Biochemist: A tyrosine on a helix stands out at this site on succinate dehydrogenase assembly factor 2, from an unclassified Acuticoccus. The binder is a nanobody, numbered sequentially rather than by an antibody scheme.

Target: MSGTTRSSANLAPRRKRLIFQAWHRGTREMDLLMGMFTDEHIDTFTDAELTEFETLLNVPDTVLYRWITEQDEVPDNHRCAILDKIISFHKSRVP

Starting nanobody: EVQLVESGGGVVQPGGSLRLSCAASGSIFSDNVMAWYRQAPGKQRELVALIFTGGFTYSADSVKGRFTISRVNAKDTVYLQMNSLRPEDTALYYCYMLQFLDDGSERYWGQGTLVTVSS

Modelled complex:
């Protein structure tokens, strides 16, 4: 799988850019981790959540992976509602 | 360095089952992704399933519902339970690991285990 599975035709340019960024992380694994969540939720993010998500997408993937898989504790300056949603999304998909 | 050793391949009839195993050894960090890829003759290598450290999994549409990836982190071992096998599942199956480092990532491949589905 090499990218988004959702249409973005009716989304604002900011949301379209974030879908692209989430699916173009440099490894297939991080593409799947970030992109699947984004496909599911991008159209329901509030403006505040979009800003939080933009900040998270700039975190290095090695750090972000460890936060999302709960291998490291998230620092206070990066704790946010959107990160909690990402963690919950992936935990709900653990077999 | 990391070494990956696959086992469990063989010949099975359509509708049968096999369980593949991959044991990882070497300098293994907990922040890794393990996966199975396969390559049929004349085709490109394709991702079959992957599993993150936290247990989140992805499976290709062609195997969804039939194959299940799992891992035992304490043993650094990943499994692929393959049920309801079809002739199109015939391929060389490769174990794969992506390991995140402080400033990048490293990828490791096994040598493969052959699965043949035929009558």
């Amino acid at each position: 799988m090499s990218g988004t599975t959702r249409s973005s035709a009716n989304l604002a340019p900011r949301r379209k850019r974030l879908i692209f960024q989430a699916w173009h992380r440099g490894t297939r694994e991080m593409d799947l981790l970030m992109g699947m969540f984004t496909d599911e939720h991008i159209d329901t993010f509030t403006d505040a959540e979009l800003t939080e998500f933009e900040t998270l997408l700039n975190v290095p993937d090695t750090v972000l992976y460890r936060w999302i898989t709960e291998q490291d504790e998230v620092p206070d300056n990066h704790r946010c509602a959107i990160l909690d949603k990402i963690i919950s999304f992936h935990k709900s998909r653990v077999p | 360095e990391v070494q990956l050793v696959e086992s469990g391949g063989g010949v099975v009839q359509p509708g049968g089952s096999l369980r593949l195993s991959c044991a990882a050894s070497g300098s293994i960090f907990s922040d890794n992704v393990m996966a199975w890829y396969r390559q049929a003759p004349g085709k490109q290598r394709e991702l079959v399933a992957l599993i993150f450290t936290g247990g989140f999994t992805y499976s290709a549409d062609s195997v969804k519902g039939r194959f299940t990836i799992s891992r035992v982190n304490a043993k650094d071992t990943v499994y692929l339970q393959m049920n309801s096998l079809r002739p199109e599942d015939t391929a060389l199956y490769y174990c794969y690991m992506l390991q995140f480092l402080d400033d990048g990532s490293e990828r490791y491949w096994g040598q493969g285990t052959l699965v043949t589905v035929s009558s």

Structural biologist: That tyrosine is target Y65, contacted by all three binder CDR loops. Binder V33, F52, Y96 and L98 meet target E29, while binder F56 rests against target M36 and H90. All structures and binding outcomes here are computed predictions, not measurements.

Biochemist: What comes of the first trial, T53K, F56Y and Y58G in the binder's CDR2?

Structural biologist: Predicted affinity is lower. No reliable pose emerges, so the cause is unclear. The start remains the reference, the best design so far, on which each trial builds.

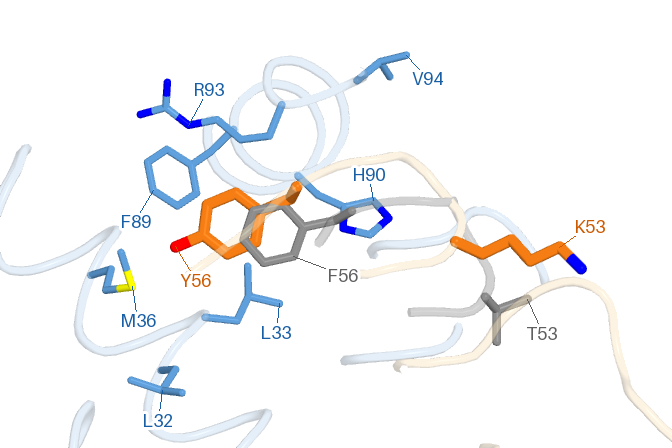
F56Y and T53K, with old side chains gray, new ones orange, and target residues including M36 and H90 blue. Here and below, any dashes link polar atoms that lie close in one sampled model; only those that persist from model to model count as bonds in the text.

Biochemist: And L98I, F100W and G104T in CDR3?

Structural biologist: Together they are expected to help, and become the reference. I98 keeps target E29 but drops T27, W100 keeps target Y65, and T104 makes no stable contact. Binder T53 loses its hydrogen bonds to target Y65, while binder F56 gains a backbone bond to target H90, which may compensate.

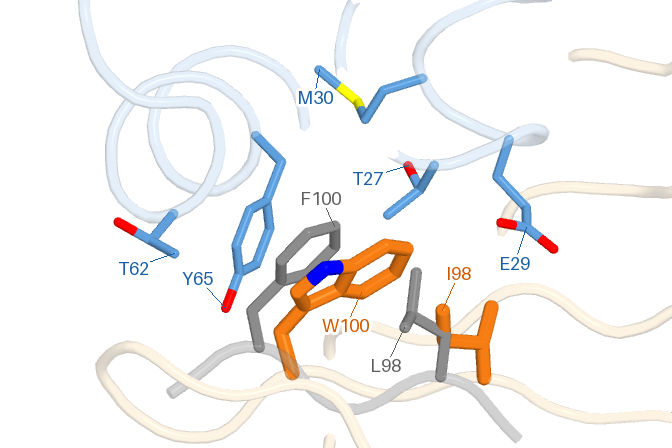
F100W and L98I near target E29, T62 and Y65.

Biochemist: What about V33I in CDR1, with D103G?

Structural biologist: The pair is predicted to improve binding and is carried forward. Isoleucine, one carbon larger, reaches target Y65 as well as E29, plausibly filling space between them. Binder position 103 stays peripheral, and binder R107 gains a salt bridge to target E29. Either edit could be responsible.

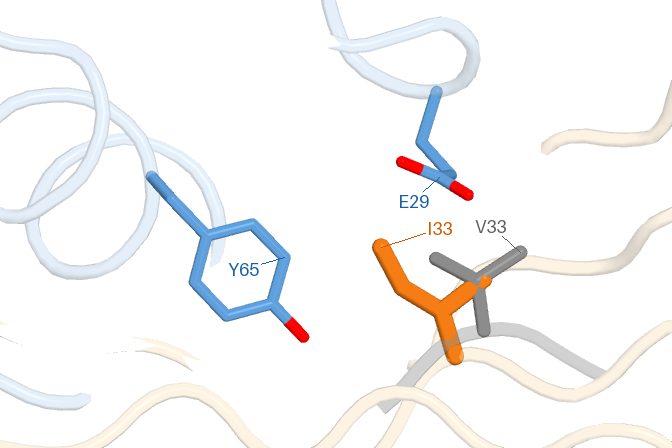
V33I beside target E29 and Y65.

Biochemist: How do F56I and I98F fare?

Structural biologist: Predicted affinity is about the same, so the reference stands. I56 touches less of the target but retains F89, H90 and the backbone bond, while F98 still meets target E29. Another sizeable hydrophobic residue seems tolerable at 56, at least in this pairing.

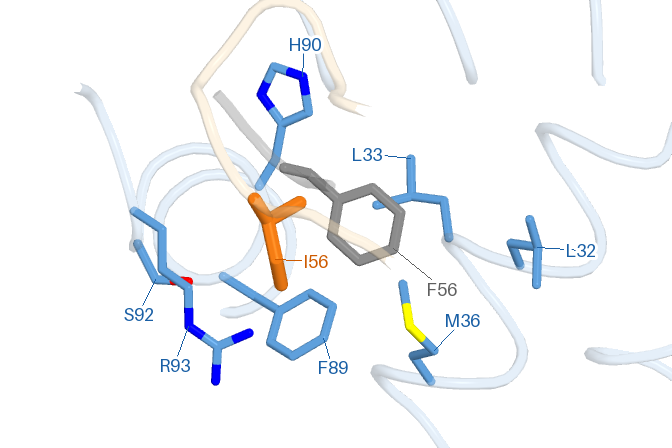
F56I near target M36, F89 and H90.

Biochemist: And D31I with F56G?

Structural biologist: They are expected to hurt greatly. Glycine gives up the ring's packing against target L32, L33, M36, F89 and H90, probably leaving that largely hydrophobic patch uncovered. I31 touches target Y65 and Q71 but lacks the aspartate's hydrogen bonds.

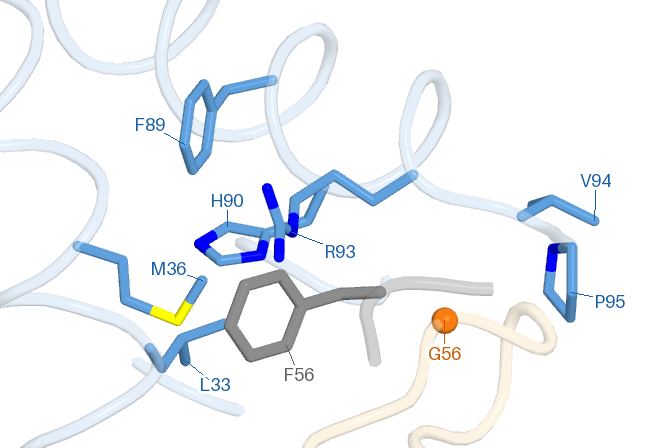
F56G near target L33, M36, F89 and H90.

Biochemist: What does F56D do alone?

Structural biologist: Predicted affinity is far lower. There is no dependable pose, but a short, charged side chain is presumably a poor cover for the nonpolar surface that phenylalanine occupies.

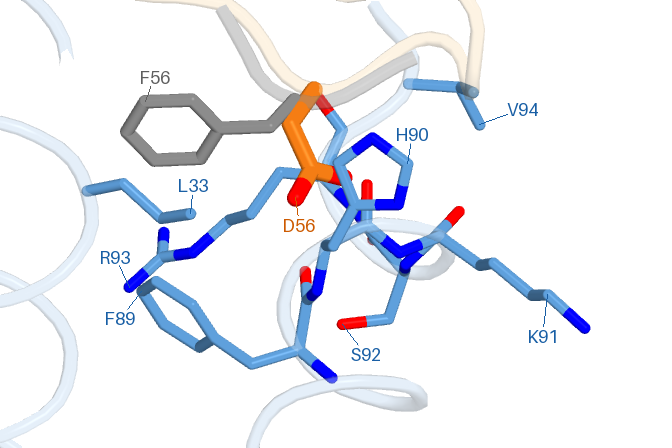
F56D laid onto the earlier pose, near target L33, F89 and H90.

Biochemist: How about G55E and I98G?

Structural biologist: These are predicted to impair binding. E55 gains a backbone bond to target H90 and contact with K91, but G98 hardly reaches target E29, and binder R107's salt bridge disappears. Losses around that glutamate may outweigh the gains.

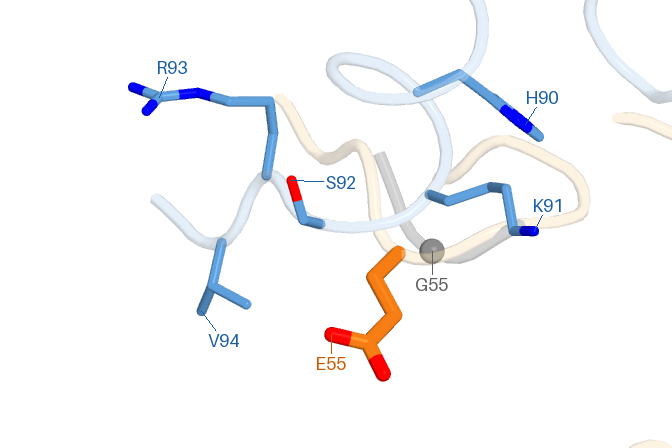
G55E beside target H90 and K91.

Biochemist: And G54N with F56R?

Structural biologist: Expected affinity falls sharply. In the reference, both positions hydrogen-bond to target H90 through backbone atoms; the variant has no trustworthy pose. Charge at 56 or crowding at 54 could explain it.

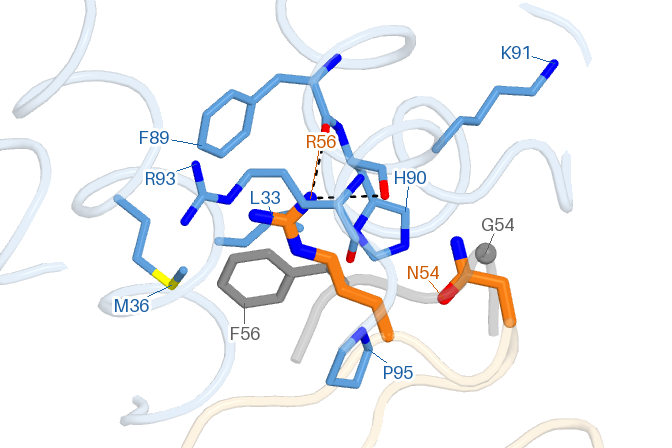
F56R and G54N near target M36, F89 and H90.

Biochemist: What happens with L50G in CDR2?

Structural biologist: It is predicted to impair binding severely. The leucine lies against target E29 and L32, and glycine has no side chain to do so. Lost packing is the likely cause, though the new pose is uncertain.

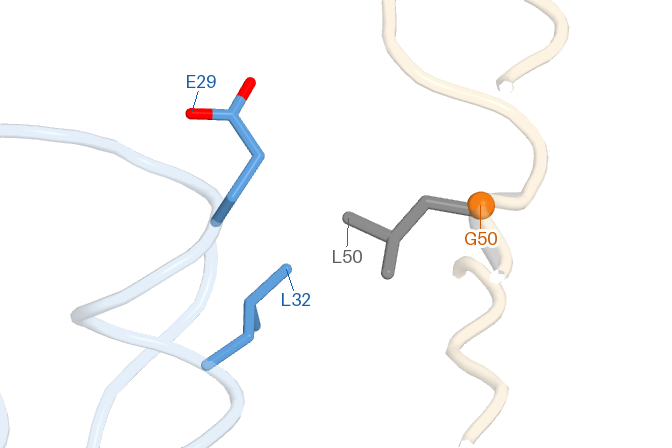
L50G laid onto the earlier pose, beside target E29 and L32.

Biochemist: What of G55L, D102F and T104Y?

Structural biologist: They are expected to hurt. D102F removes a negative charge near target D72, yet none of the larger side chains finds firm contact, and binder R107 loses its salt bridge. The added bulk apparently buries little.

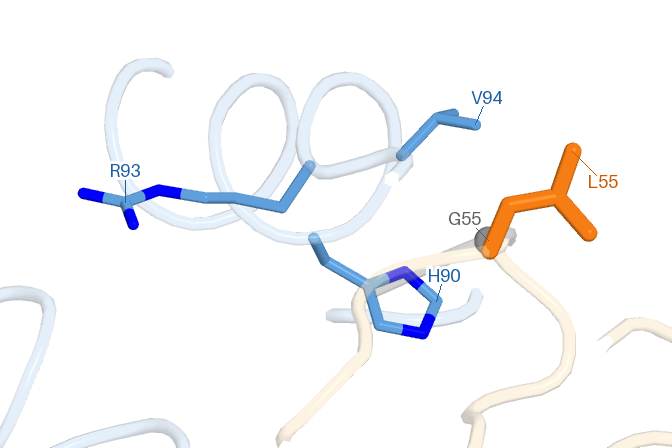
G55L near target H90, R93 and V94.

Biochemist: And D31I, W100F and T104L?

Structural biologist: Predicted affinity is much lower. I31 trades hydrogen bonds for packing along target Y65, R66 and T69, F100 holds only target Y65, and L104 stays marginal. Binder R107's salt bridge goes too. No single edit can be blamed.

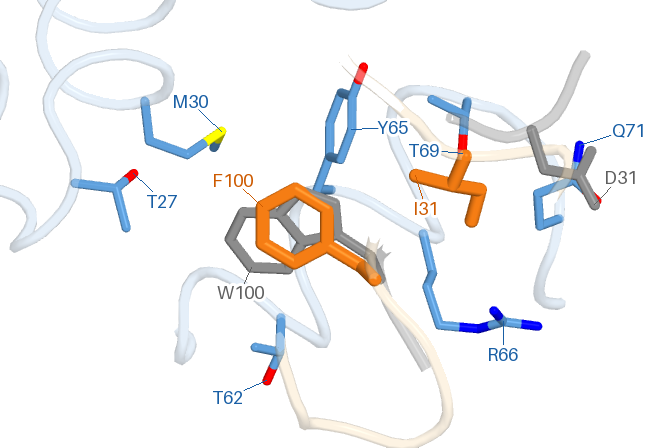
W100F and D31I near target Y65, R66 and Q71.

Biochemist: What about W100F by itself?

Structural biologist: It is predicted to improve binding, and becomes the reference. Phenylalanine keeps target T62 and Y65 while releasing M30, D61 and R66, and binder T53 regains its hydrogen bonds to target Y65. The smaller ring may let CDR2 settle better, suggesting that tryptophan's companion edits drive the earlier gain.

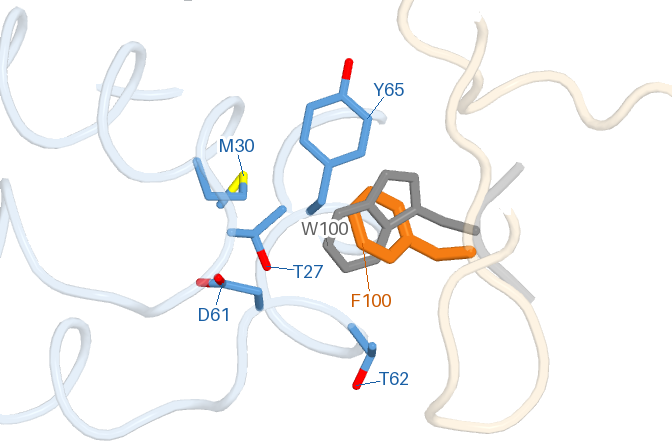
W100F beside target M30, T62 and Y65.

Biochemist: How does N32D with F56D turn out?

Structural biologist: Predicted affinity drops steeply. Binder position 32 has no stable contact before or after, while D56 loses the target patch around F89 and the nanobody sits differently. That fits the result for F56D alone.

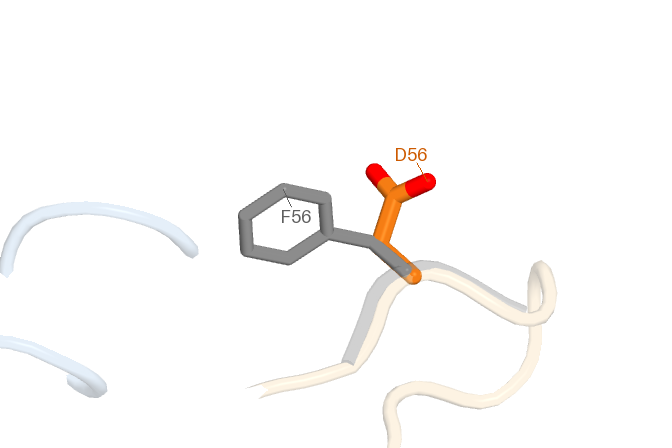
F56D, with the old binder laid onto the new pose and no target residue close enough to draw.

Biochemist: And N32D and F56D together with I33V?

Structural biologist: This too is expected to hurt badly. The pose again changes, D56 is disengaged, and V33 loses the isoleucine's hold on target E29 and Y65. F56D could account for it all.

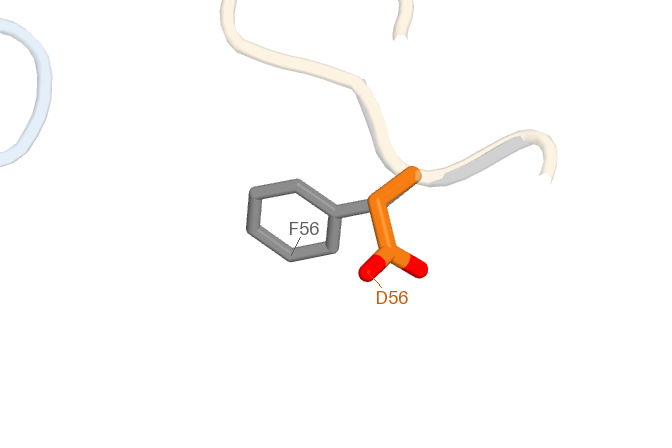
F56D, with the old binder overlaid on the new pose and no target residue within drawing range.

Biochemist: What do F29S and R107K do?

Structural biologist: They are predicted to impair binding greatly. Direct contacts don't explain it: binder F29 has no stable ones, and R107 by now only grazes target T27. Binder T53 loses its bonds to target Y65, so perhaps the phenylalanine supports the loops from within.

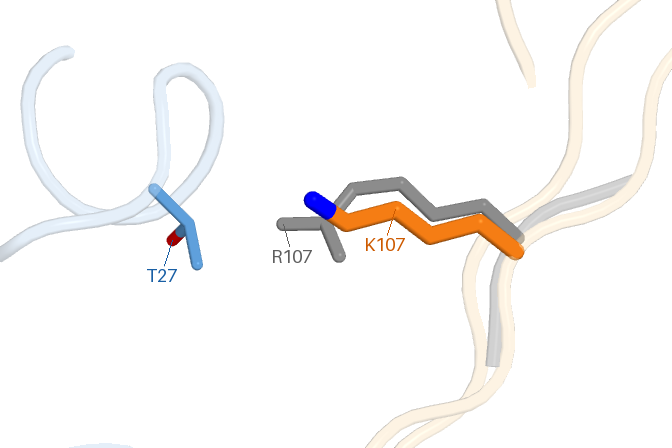
R107K near target T27.

Biochemist: And D31L, T53Q and G55T?

Structural biologist: Modelled affinity is lower. L31 still touches target Q71, and T55 stays peripheral. Q53 keeps the backbone bond to target Y65 but loses the other bond and its packing there. Binder G54 and F56 lose their bonds to target H90, suggesting a displaced CDR2.

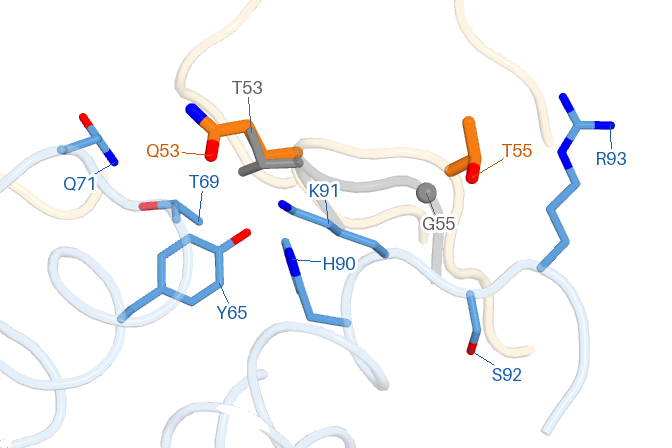
T53Q and G55T near target Y65, T69 and H90.

Biochemist: How about T53L?

Structural biologist: It is expected to hurt considerably. Threonine hydrogen-bonds to target Y65 and nestles against Y65 and T69; leucine does neither. The spot appears to suit a small side chain with a hydroxyl.

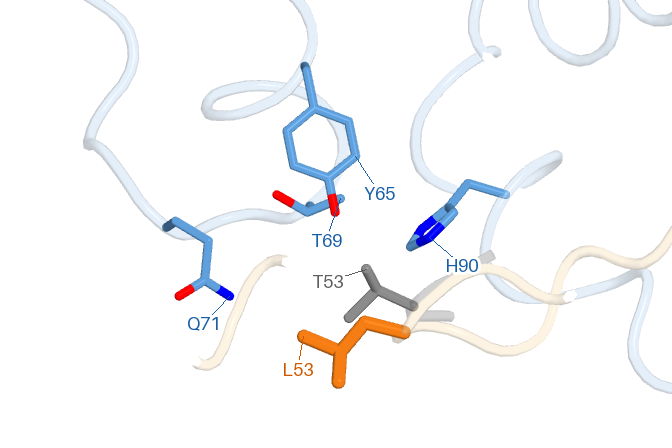
T53L near target Y65, T69 and Q71.

Biochemist: And T57V?

Structural biologist: Predicted binding is essentially unchanged, and the edit is not kept. Both similarly shaped residues merely brush the target near R93, so the hydroxyl probably contributes little.

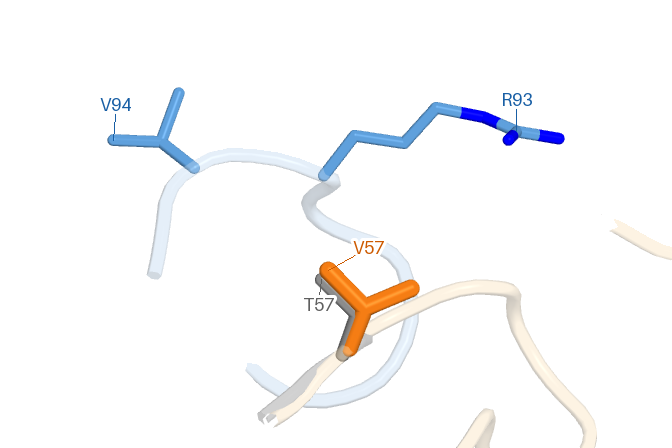
T57V near target R93 and V94.

Biochemist: What about D31I, I33V and T104G?

Structural biologist: Predicted affinity is lower. I31 adds contact with target Y65 and T69, but V33 no longer reaches that tyrosine and binder T53 loses its bonds to it. G104 remains marginal. The new packing may come at the expense of better interactions.

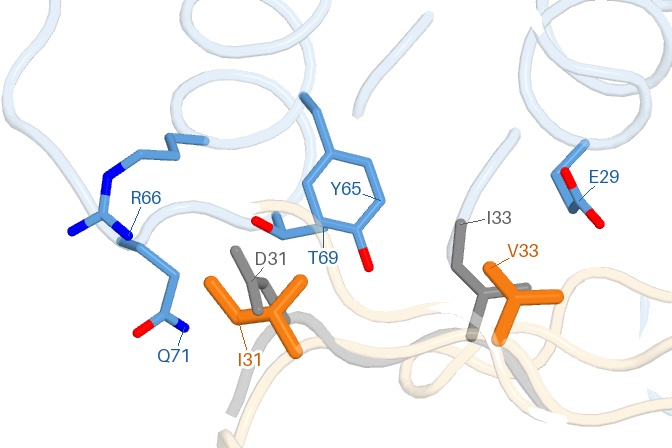
D31I and I33V near target E29, Y65 and T69.

Biochemist: Which design is best overall?

Structural biologist: The reference after W100F alone, carrying V33I, L98I, D103G and G104T relative to the start. Its predicted affinity is far higher, with moderate confidence in the modelled interface.

Final nanobody: EVQLVESGGGVVQPGGSLRLSCAASGSIFSDNIMAWYRQAPGKQRELVALIFTGGFTYSADSVKGRFTISRVNAKDTVYLQMNSLRPEDTALYYCYMIQFLDGTSERYWGQGTLVTVSS

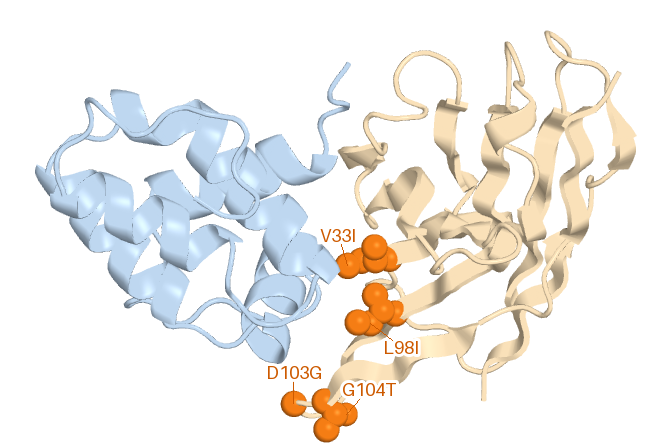
The final complex, with the target pale blue, the binder pale orange and side chains that differ from the start as orange spheres.

Biochemist: So what does this target want from a binder?

Structural biologist: The predictions favor surrounding target Y65 with binder I33, F52 and F100, plus a small hydrogen-bonding T53. They favor a large hydrophobic residue at binder 56, covering target M36 and F89, with CDR2 backbone bonds to target H90. Around target E29, they favor aliphatic packing from binder L50 and I98, alongside a hydrogen bond from Y96.

On the binder, they disfavor charge or glycine at 56, glycine at 50, leucine at 53 and tryptophan in place of F100. Less certainly, since those edits come in groups, they argue for keeping binder F29 and D31, and against adding bulk at the rim, where it finds little to touch.